# Edits to a minibinder for a DUF1845 domain-containing protein

The target is a DUF1845 domain-containing protein from Enterobacterales.

Target sequence: MERTTINFRINDDALLAQFNHAMAKEQKKYKFATDGIRTIKDLEIIFTASKIKNFRDNEHYLIASLAQKQSPLILNALNELKDKFEKIYQEERNITGQIIFFKKILEQVEYHDKTQDIDVLISPHVMLFINITALADNIIKQLRVQYLNGSIDETTLLIKRNKILKQYAALREKLHEMKQERKKLFKKVKDNL

Starting design, a 63-residue minibinder: MKNKRLIKAAVLLLLAMASKSSGKKKKKKKKAIKRFEKILEKGNFSQKTLYKKIDKALKFVSS

This is the structural model for those sequences.
Amino acid sequence: MERTTINFRINDDALLAQFNHAMAKEQKKYKFATDGIRTIKDLEIIFTASKIKNFRDNEHYLIASLAQKQSPLILNALNELKDKFEKIYQEERNITGQIIFFKKILEQVEYHDKTQDIDVLISPHVMLFINITALADNIIKQLRVQYLNGSIDETTLLIKRNKILKQYAALREKLHEMKQERKKLFKKVKDNL
Amino acid sequence: MKNKRLIKAAVLLLLAMASKSSGKKKKKKKKAIKRFEKILEKGNFSQKTLYKKIDKALKFVSS
């Protein structure tokens, strides 16, 4: 298993706030218990635990066994949203592909990209989540280019952007609920170990 | 003694997971788990064999 540092860019401030609380200073007042960075750490734990073949004790076995059960469910949820966002991205990219000044307008949008280095364990779960985050941001960039070009109005931009942000938040909430379920189950059984 | 604790912990986990089903399916799963518990308690299985049997039970309860 290999760790790497990824230089990661996010343009949209609301998406950045969902992904990394440390980079979203306005979020300190309403800081949540979880963000995308925490989600990545949780996915790393699931992947690593699902690959355990030699168990130290019975607790270690049960952790690994539950991770093996949850791992394919997590992959399914990640692939489902990735496929949905890929479809939406292609639809929006086809629209922006008709804009004569696409590159110039995109330069103005991307001037406000925020960059960060994230240290991750390379794994299917983590890379799918990172790709989903990048897809969400890229969809919103296409919408901003369309708005600035006069192709859509501000109301349409905000409605479509909010649909993307809500689906991204729903994925993180689902992954968090699965983590909480695992913790709840282990609390019930731990007194017997 | 160590296997007895593992069996109890696994049965508690299986019952908690079975409770997510409803109606007739839930009742069938709980009955199967109780039979499974008796088999494990009588069988004097190795830890490795217990893990294999528990894995199969987890798949059954999840279906």

Structures and outcomes alike are computed, not measured: every effect reported here rests on how a structure prediction model rates the interface.

## 1. M17F

The baseline is the starting design. M17 sits on the binder's helix 1 and only grazes L185 of the target. The edit puts an aromatic ring in place of its flexible side chain.

The edited design is a better predicted binder and becomes the baseline. F17 now packs against target L66 and K69. Nearby, R5 reaches L193, L6 reaches L62 and L12 reaches V189, while K20 loses E181 and D55 loses its hydrogen bond to S65. The likely gain is the broad nonpolar surface of the ring, which M17 did not offer here.

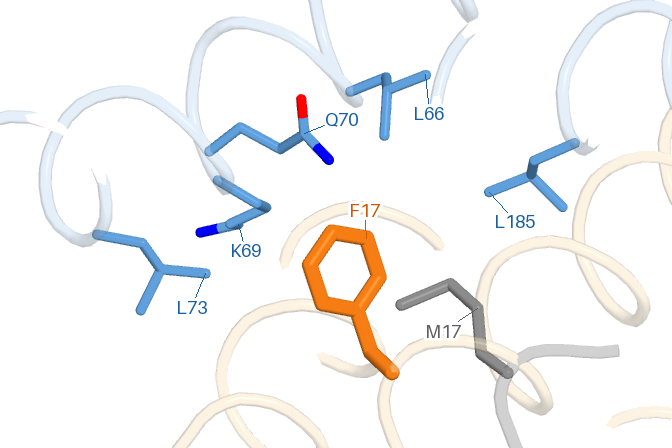
Close-up of M17F, with the old side chain gray, the new one orange and target residues L66, K69, Q70, L73 and L185 blue. Each close-up shows one of several predicted models, with close polar atoms joined by dashes; the text counts only contacts that most of the models share.

## 2. S62A

S62 lies near the end of binder helix 3, where it makes slight contact with target K69. The edit removes its hydroxyl group.

S62A is predicted to bind worse than the baseline, which stays in place. A62 keeps no lasting contact with the target. Alanine has no polar group to offer a charged lysine, which may be why even this marginal position loses something.

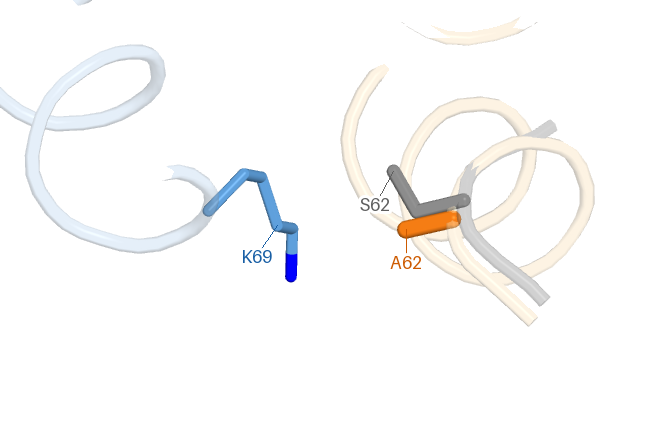
Close-up of S62A beside target K69.

## 3. Y51L

Y51, on binder helix 3, packs against target F55 and Y61. Its side chain hydrogen-bonds to N58, and its backbone hydrogen-bonds to Y61. The edit keeps a nonpolar side chain but gives up the ring and its hydroxyl.

The result is a far poorer predicted binder, and the baseline is unchanged. The model finds no placement for the variant that can be trusted, so there are no new contacts to read. Leucine cannot make the side-chain hydrogen bond to N58 or supply an aromatic face, and either loss could contribute.

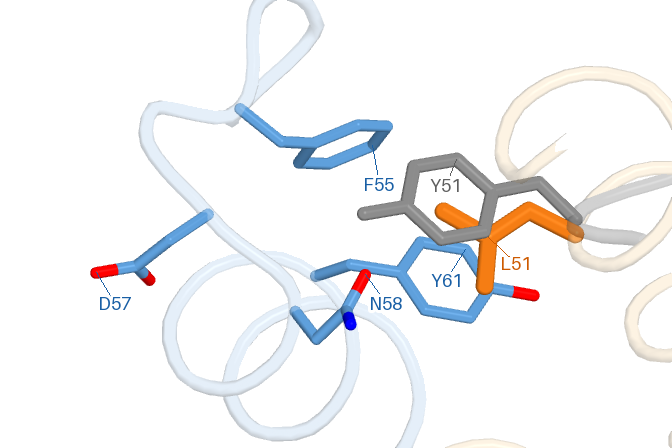
Close-up of Y51L, laid onto the earlier design's pose, with target F55, D57, N58 and Y61.

## 4. L6S

On binder helix 1, L6 packs against N58 and L62 of the target. Serine is smaller and polar.

With S6 the design is predicted to bind far worse, so the edit is dropped. Its position on the target becomes too uncertain to list contacts. The probable cause is the loss of nonpolar bulk beside L62.

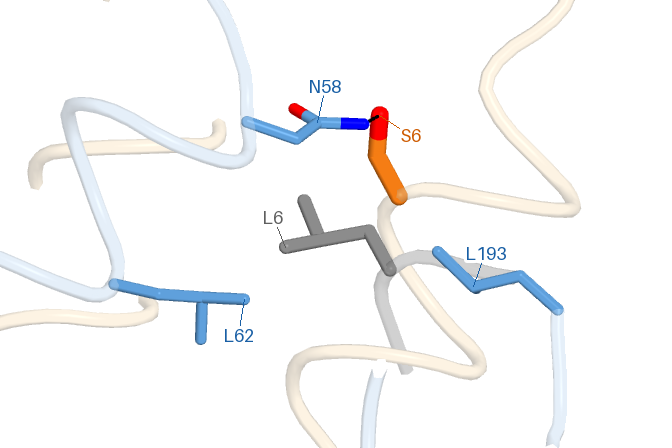
Close-up of L6S with target N58, L62 and L193.

## 5. D55E

D55, on binder helix 3, both packs against target Y61 and hydrogen-bonds to it. Glutamate carries the same negative charge on a longer side chain.

This variant is a far poorer predicted binder than the baseline, which carries on. No reliable docked arrangement emerges. Since the charge is kept, the extra length is the likelier problem.

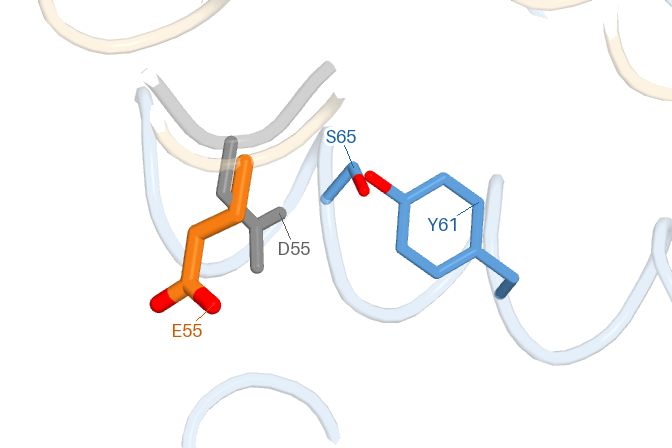
Close-up of D55E with target Y61 and S65.

## 6. L58N

L58 is on binder helix 3, in light contact with target S65 and K69. The edit swaps a nonpolar side chain for a polar one of similar size.

L58N is predicted to bind worse, and the baseline stands. This happens even though N58 of the binder gains a hydrogen bond to target S65 and F17 adds packing on L185. The loss of a nonpolar side chain may outweigh both, but the contacts alone do not show it.

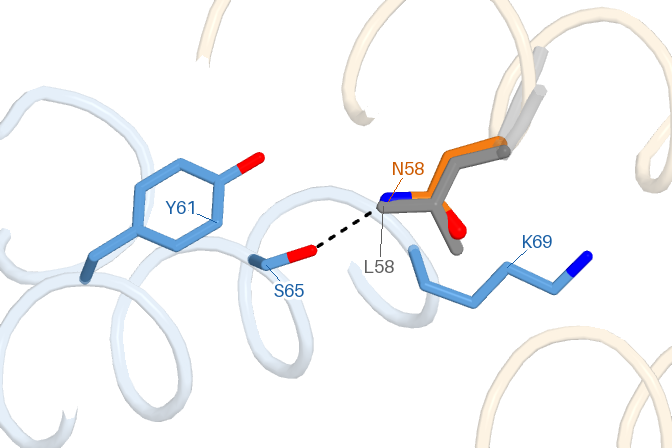
Close-up of L58N with target Y61, S65 and K69.

## 7. A9Q

A9 is a small residue on binder helix 1, packed against V189 and L193 near the target's C-terminal end. Glutamine is both larger and polar.

The outcome is a far poorer predicted binder, and A9 is retained. The model cannot place the variant with confidence. A long polar side chain probably suits this nonpolar contact badly, though one edit cannot separate size from polarity.

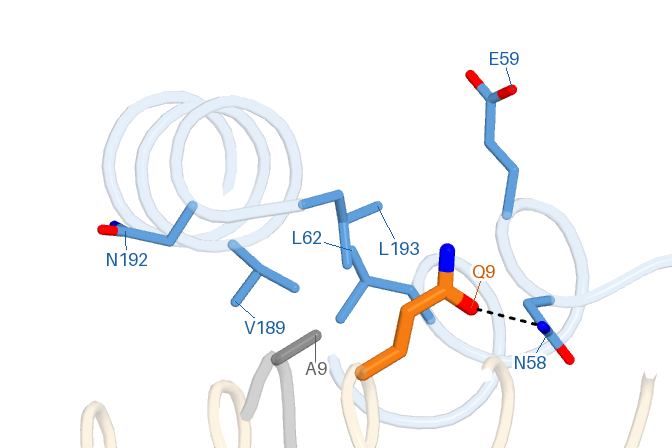
Close-up of A9Q with target N58, E59, L62, V189, N192 and L193.

## 8. L6H

Position 6 is edited again, with L6 still packing on target N58 and L62. Histidine brings a ring, but a polar one.

L6H is predicted to bind far worse than the baseline, which is kept. Again the pose is too unsure for contacts to be assigned. Histidine is not small, so bulk alone does not seem to be enough; its polarity is the likelier fault beside L62.

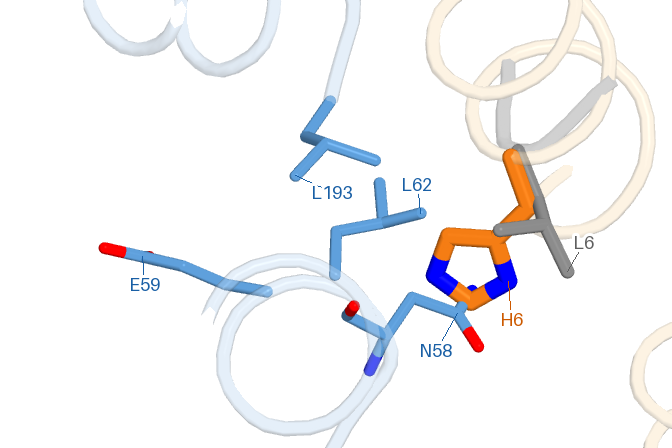
Close-up of L6H, laid onto the earlier design's pose, with target N58, E59, L62 and L193.

## 9. K59D

K59 sits on binder helix 3, just touching target K69. Both side chains are normally positively charged. The edit reverses the charge on the binder's side.

K59D is a better predicted binder and is carried forward as the baseline. D59 forms a salt bridge with K69. Replacing a like-charged neighbor with an opposite one is the natural explanation.

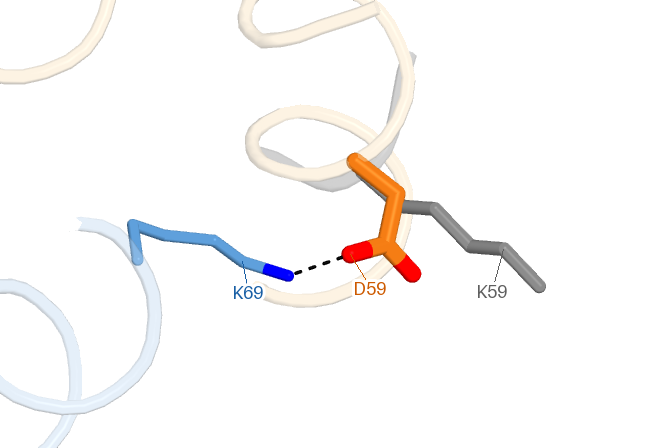
Close-up of K59D beside target K69.

## 10. Y51L

The edit from step 3 is repeated on a baseline that now carries F17 and D59. Y51 has the same contacts as before: packing on target F55 and Y61, a side-chain hydrogen bond to N58 and a backbone hydrogen bond to Y61.

Once more the variant is predicted to bind far worse, and Y51 remains. There is still no dependable pose. The new salt bridge at position 59 evidently does not make up for what leucine lacks, the ring and its hydroxyl.

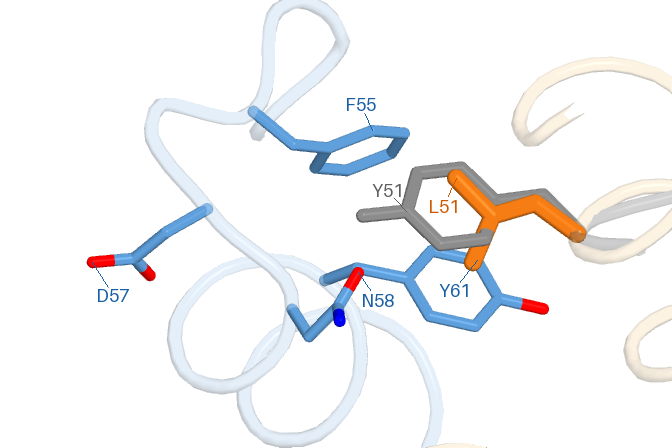
Close-up of Y51L, laid onto the earlier design's pose, with target F55, D57, N58 and Y61.

## 11. D59H

D59 holds its salt bridge with target K69. Histidine removes the negative charge.

D59H is a poorer predicted binder than the baseline, which keeps D59. H59 makes only passing contact with K69. The loss of charge pairing is the likely reason, in line with K59D.

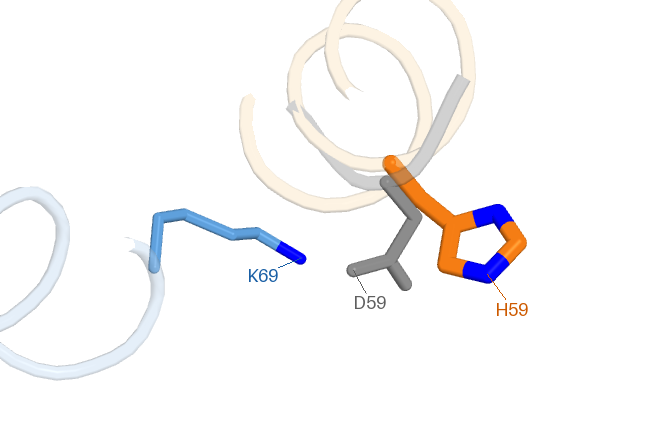
Close-up of D59H beside target K69.

## 12. R5F

R5, on binder helix 1, packs against target L193, and its side chain hydrogen-bonds to the backbone of N192. Phenylalanine is nonpolar and uncharged.

This edit gives a far poorer predicted binder, so the baseline does not move. F5 still packs on L193, but the hydrogen bond is gone and L12 loses V189. Losing a polar, charged side chain may matter here, although these contacts hardly account for so large a drop.

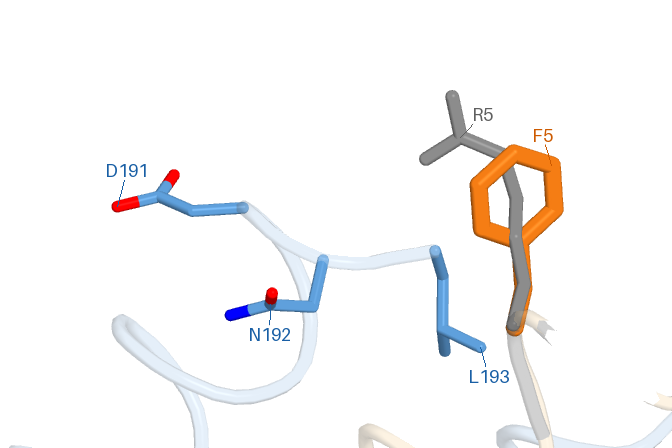
Close-up of R5F with target D191, N192 and L193.

## 13. S62D

S62 is tried with a negative charge in place of its hydroxyl, still close to target K69.

S62D is predicted to bind about as well as the baseline, and S62 is kept. D62 packs on K69, while L58 gives up its own packing there. One contact may simply offset the other.

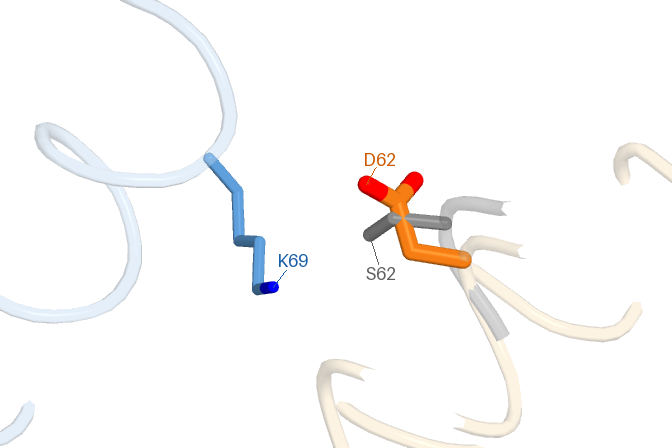
Close-up of S62D beside target K69.

## 14. R5I

Arginine 5 again starts with its packing on target L193 and its side-chain hydrogen bond to the backbone of N192. Isoleucine is nonpolar and branched.

R5I is predicted to bind far worse, and the baseline retains R5. I5 keeps the L193 contact but not the hydrogen bond, and A9 loses L193. As with R5F, the missing polar character is a plausible cause, but the size of the effect is not explained.

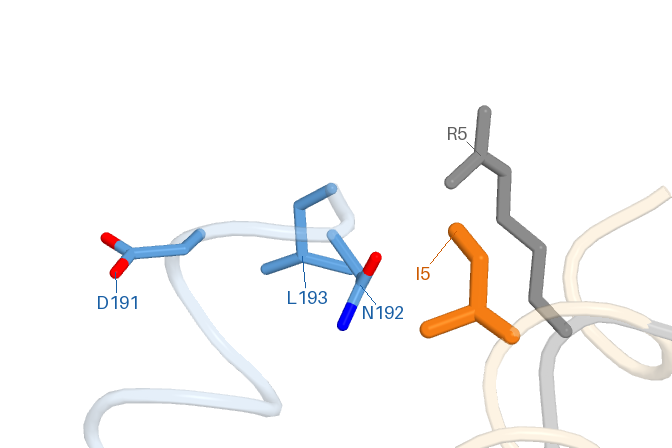
Close-up of R5I with target D191, N192 and L193.

## 15. D55I

D55 still packs on and hydrogen-bonds to target Y61. Isoleucine has neither charge nor a side-chain hydrogen-bonding group.

The variant is a far poorer predicted binder and is set aside. Its pose cannot be relied on. The lost hydrogen bond to Y61 is the likely cause; together with D55E, this suggests that both the acid group and its short reach matter.

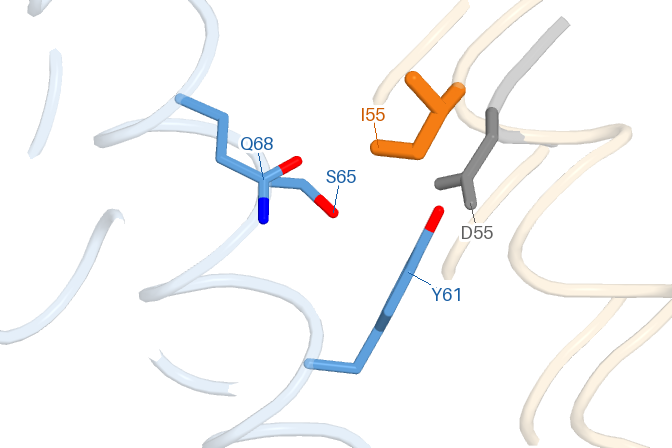
Close-up of D55I with target Y61, S65 and Q68.

## 16. L6F

L6 packs on target N58 and L62. This edit keeps the side chain nonpolar but makes it larger and aromatic.

L6F is predicted to bind better, and it becomes the baseline. F6 holds N58 and L62 and adds Y61, while the side chain of Y51 gains a hydrogen bond to the backbone of D57. Greater nonpolar reach probably helps, which also fits the poor showing of serine and histidine.

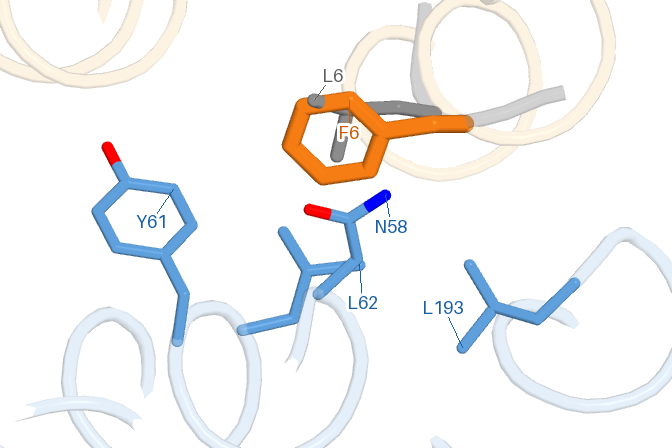
Close-up of L6F with target N58, Y61, L62 and L193.

## 17. L12I

L12, on binder helix 1, packs on target V189. Isoleucine is equally nonpolar but branches closer to the backbone.

L12I is a better predicted binder and is adopted. I12 packs on K188, V189 and N192, and A9 adds N192. R5 loses its side-chain hydrogen bonds to the backbones of N192 and L193, so those bonds cannot be all that matters at position 5. The changed shape of the side chain probably accounts for its wider contact.

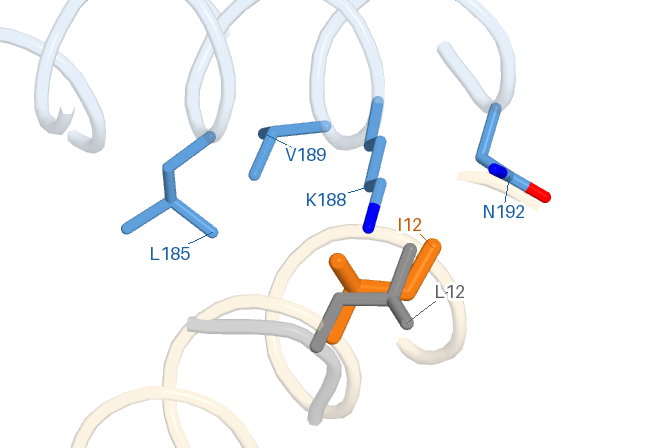
Close-up of L12I with target L185, K188, V189 and N192.

## The overall best design

The design from step 17 is the overall best. It combines M17F, K59D, L6F and L12I, and is a far better predicted binder than the starting design.

Final design: MKNKRFIKAAVILLLAFASKSSGKKKKKKKKAIKRFEKILEKGNFSQKTLYKKIDKALDFVSS

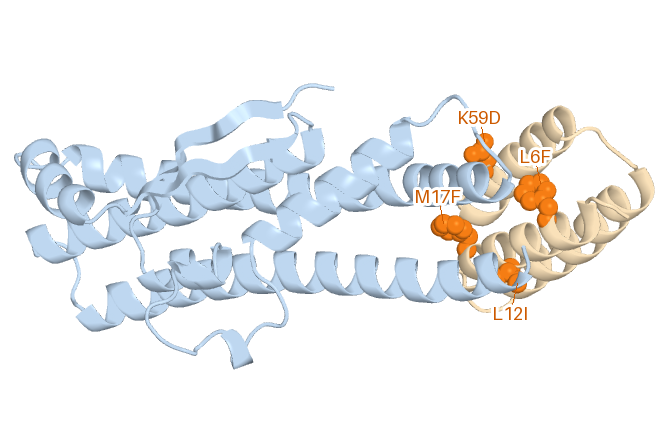
The whole final complex, with the target pale blue, the binder pale orange and the side chains that differ from the start shown as orange spheres.

## What this target wants from a binder

The predictions favor two helices with different roles. Helix 1 supplies mostly nonpolar contact. Position 6 needs a large nonpolar side chain against N58, Y61 and L62, with phenylalanine ahead of leucine and polar serine or histidine to be avoided. Position 12 favors isoleucine over leucine along K188, V189 and N192. Position 17 favors phenylalanine against L66 and K69. Position 9 is best left as alanine, since glutamine fares far worse.

Helix 3 supplies more specific polar contacts. Y51 should stay: it pairs an aromatic ring with hydrogen bonding around F55, N58 and Y61, and leucine fails to replace it on two baselines. D55 should stay too, as neither a longer acid nor a nonpolar side chain is tolerated opposite Y61. Position 59 calls for a negative charge facing K69. At position 62, aspartate is no improvement on serine and alanine is worse; at 58, leucine is preferred to asparagine despite the latter's new hydrogen bond.

R5 is the open question. Phenylalanine and isoleucine are both far worse there, yet the best design does without the arginine's hydrogen bonds. Keeping R5 is the safer choice, for reasons the contacts do not settle.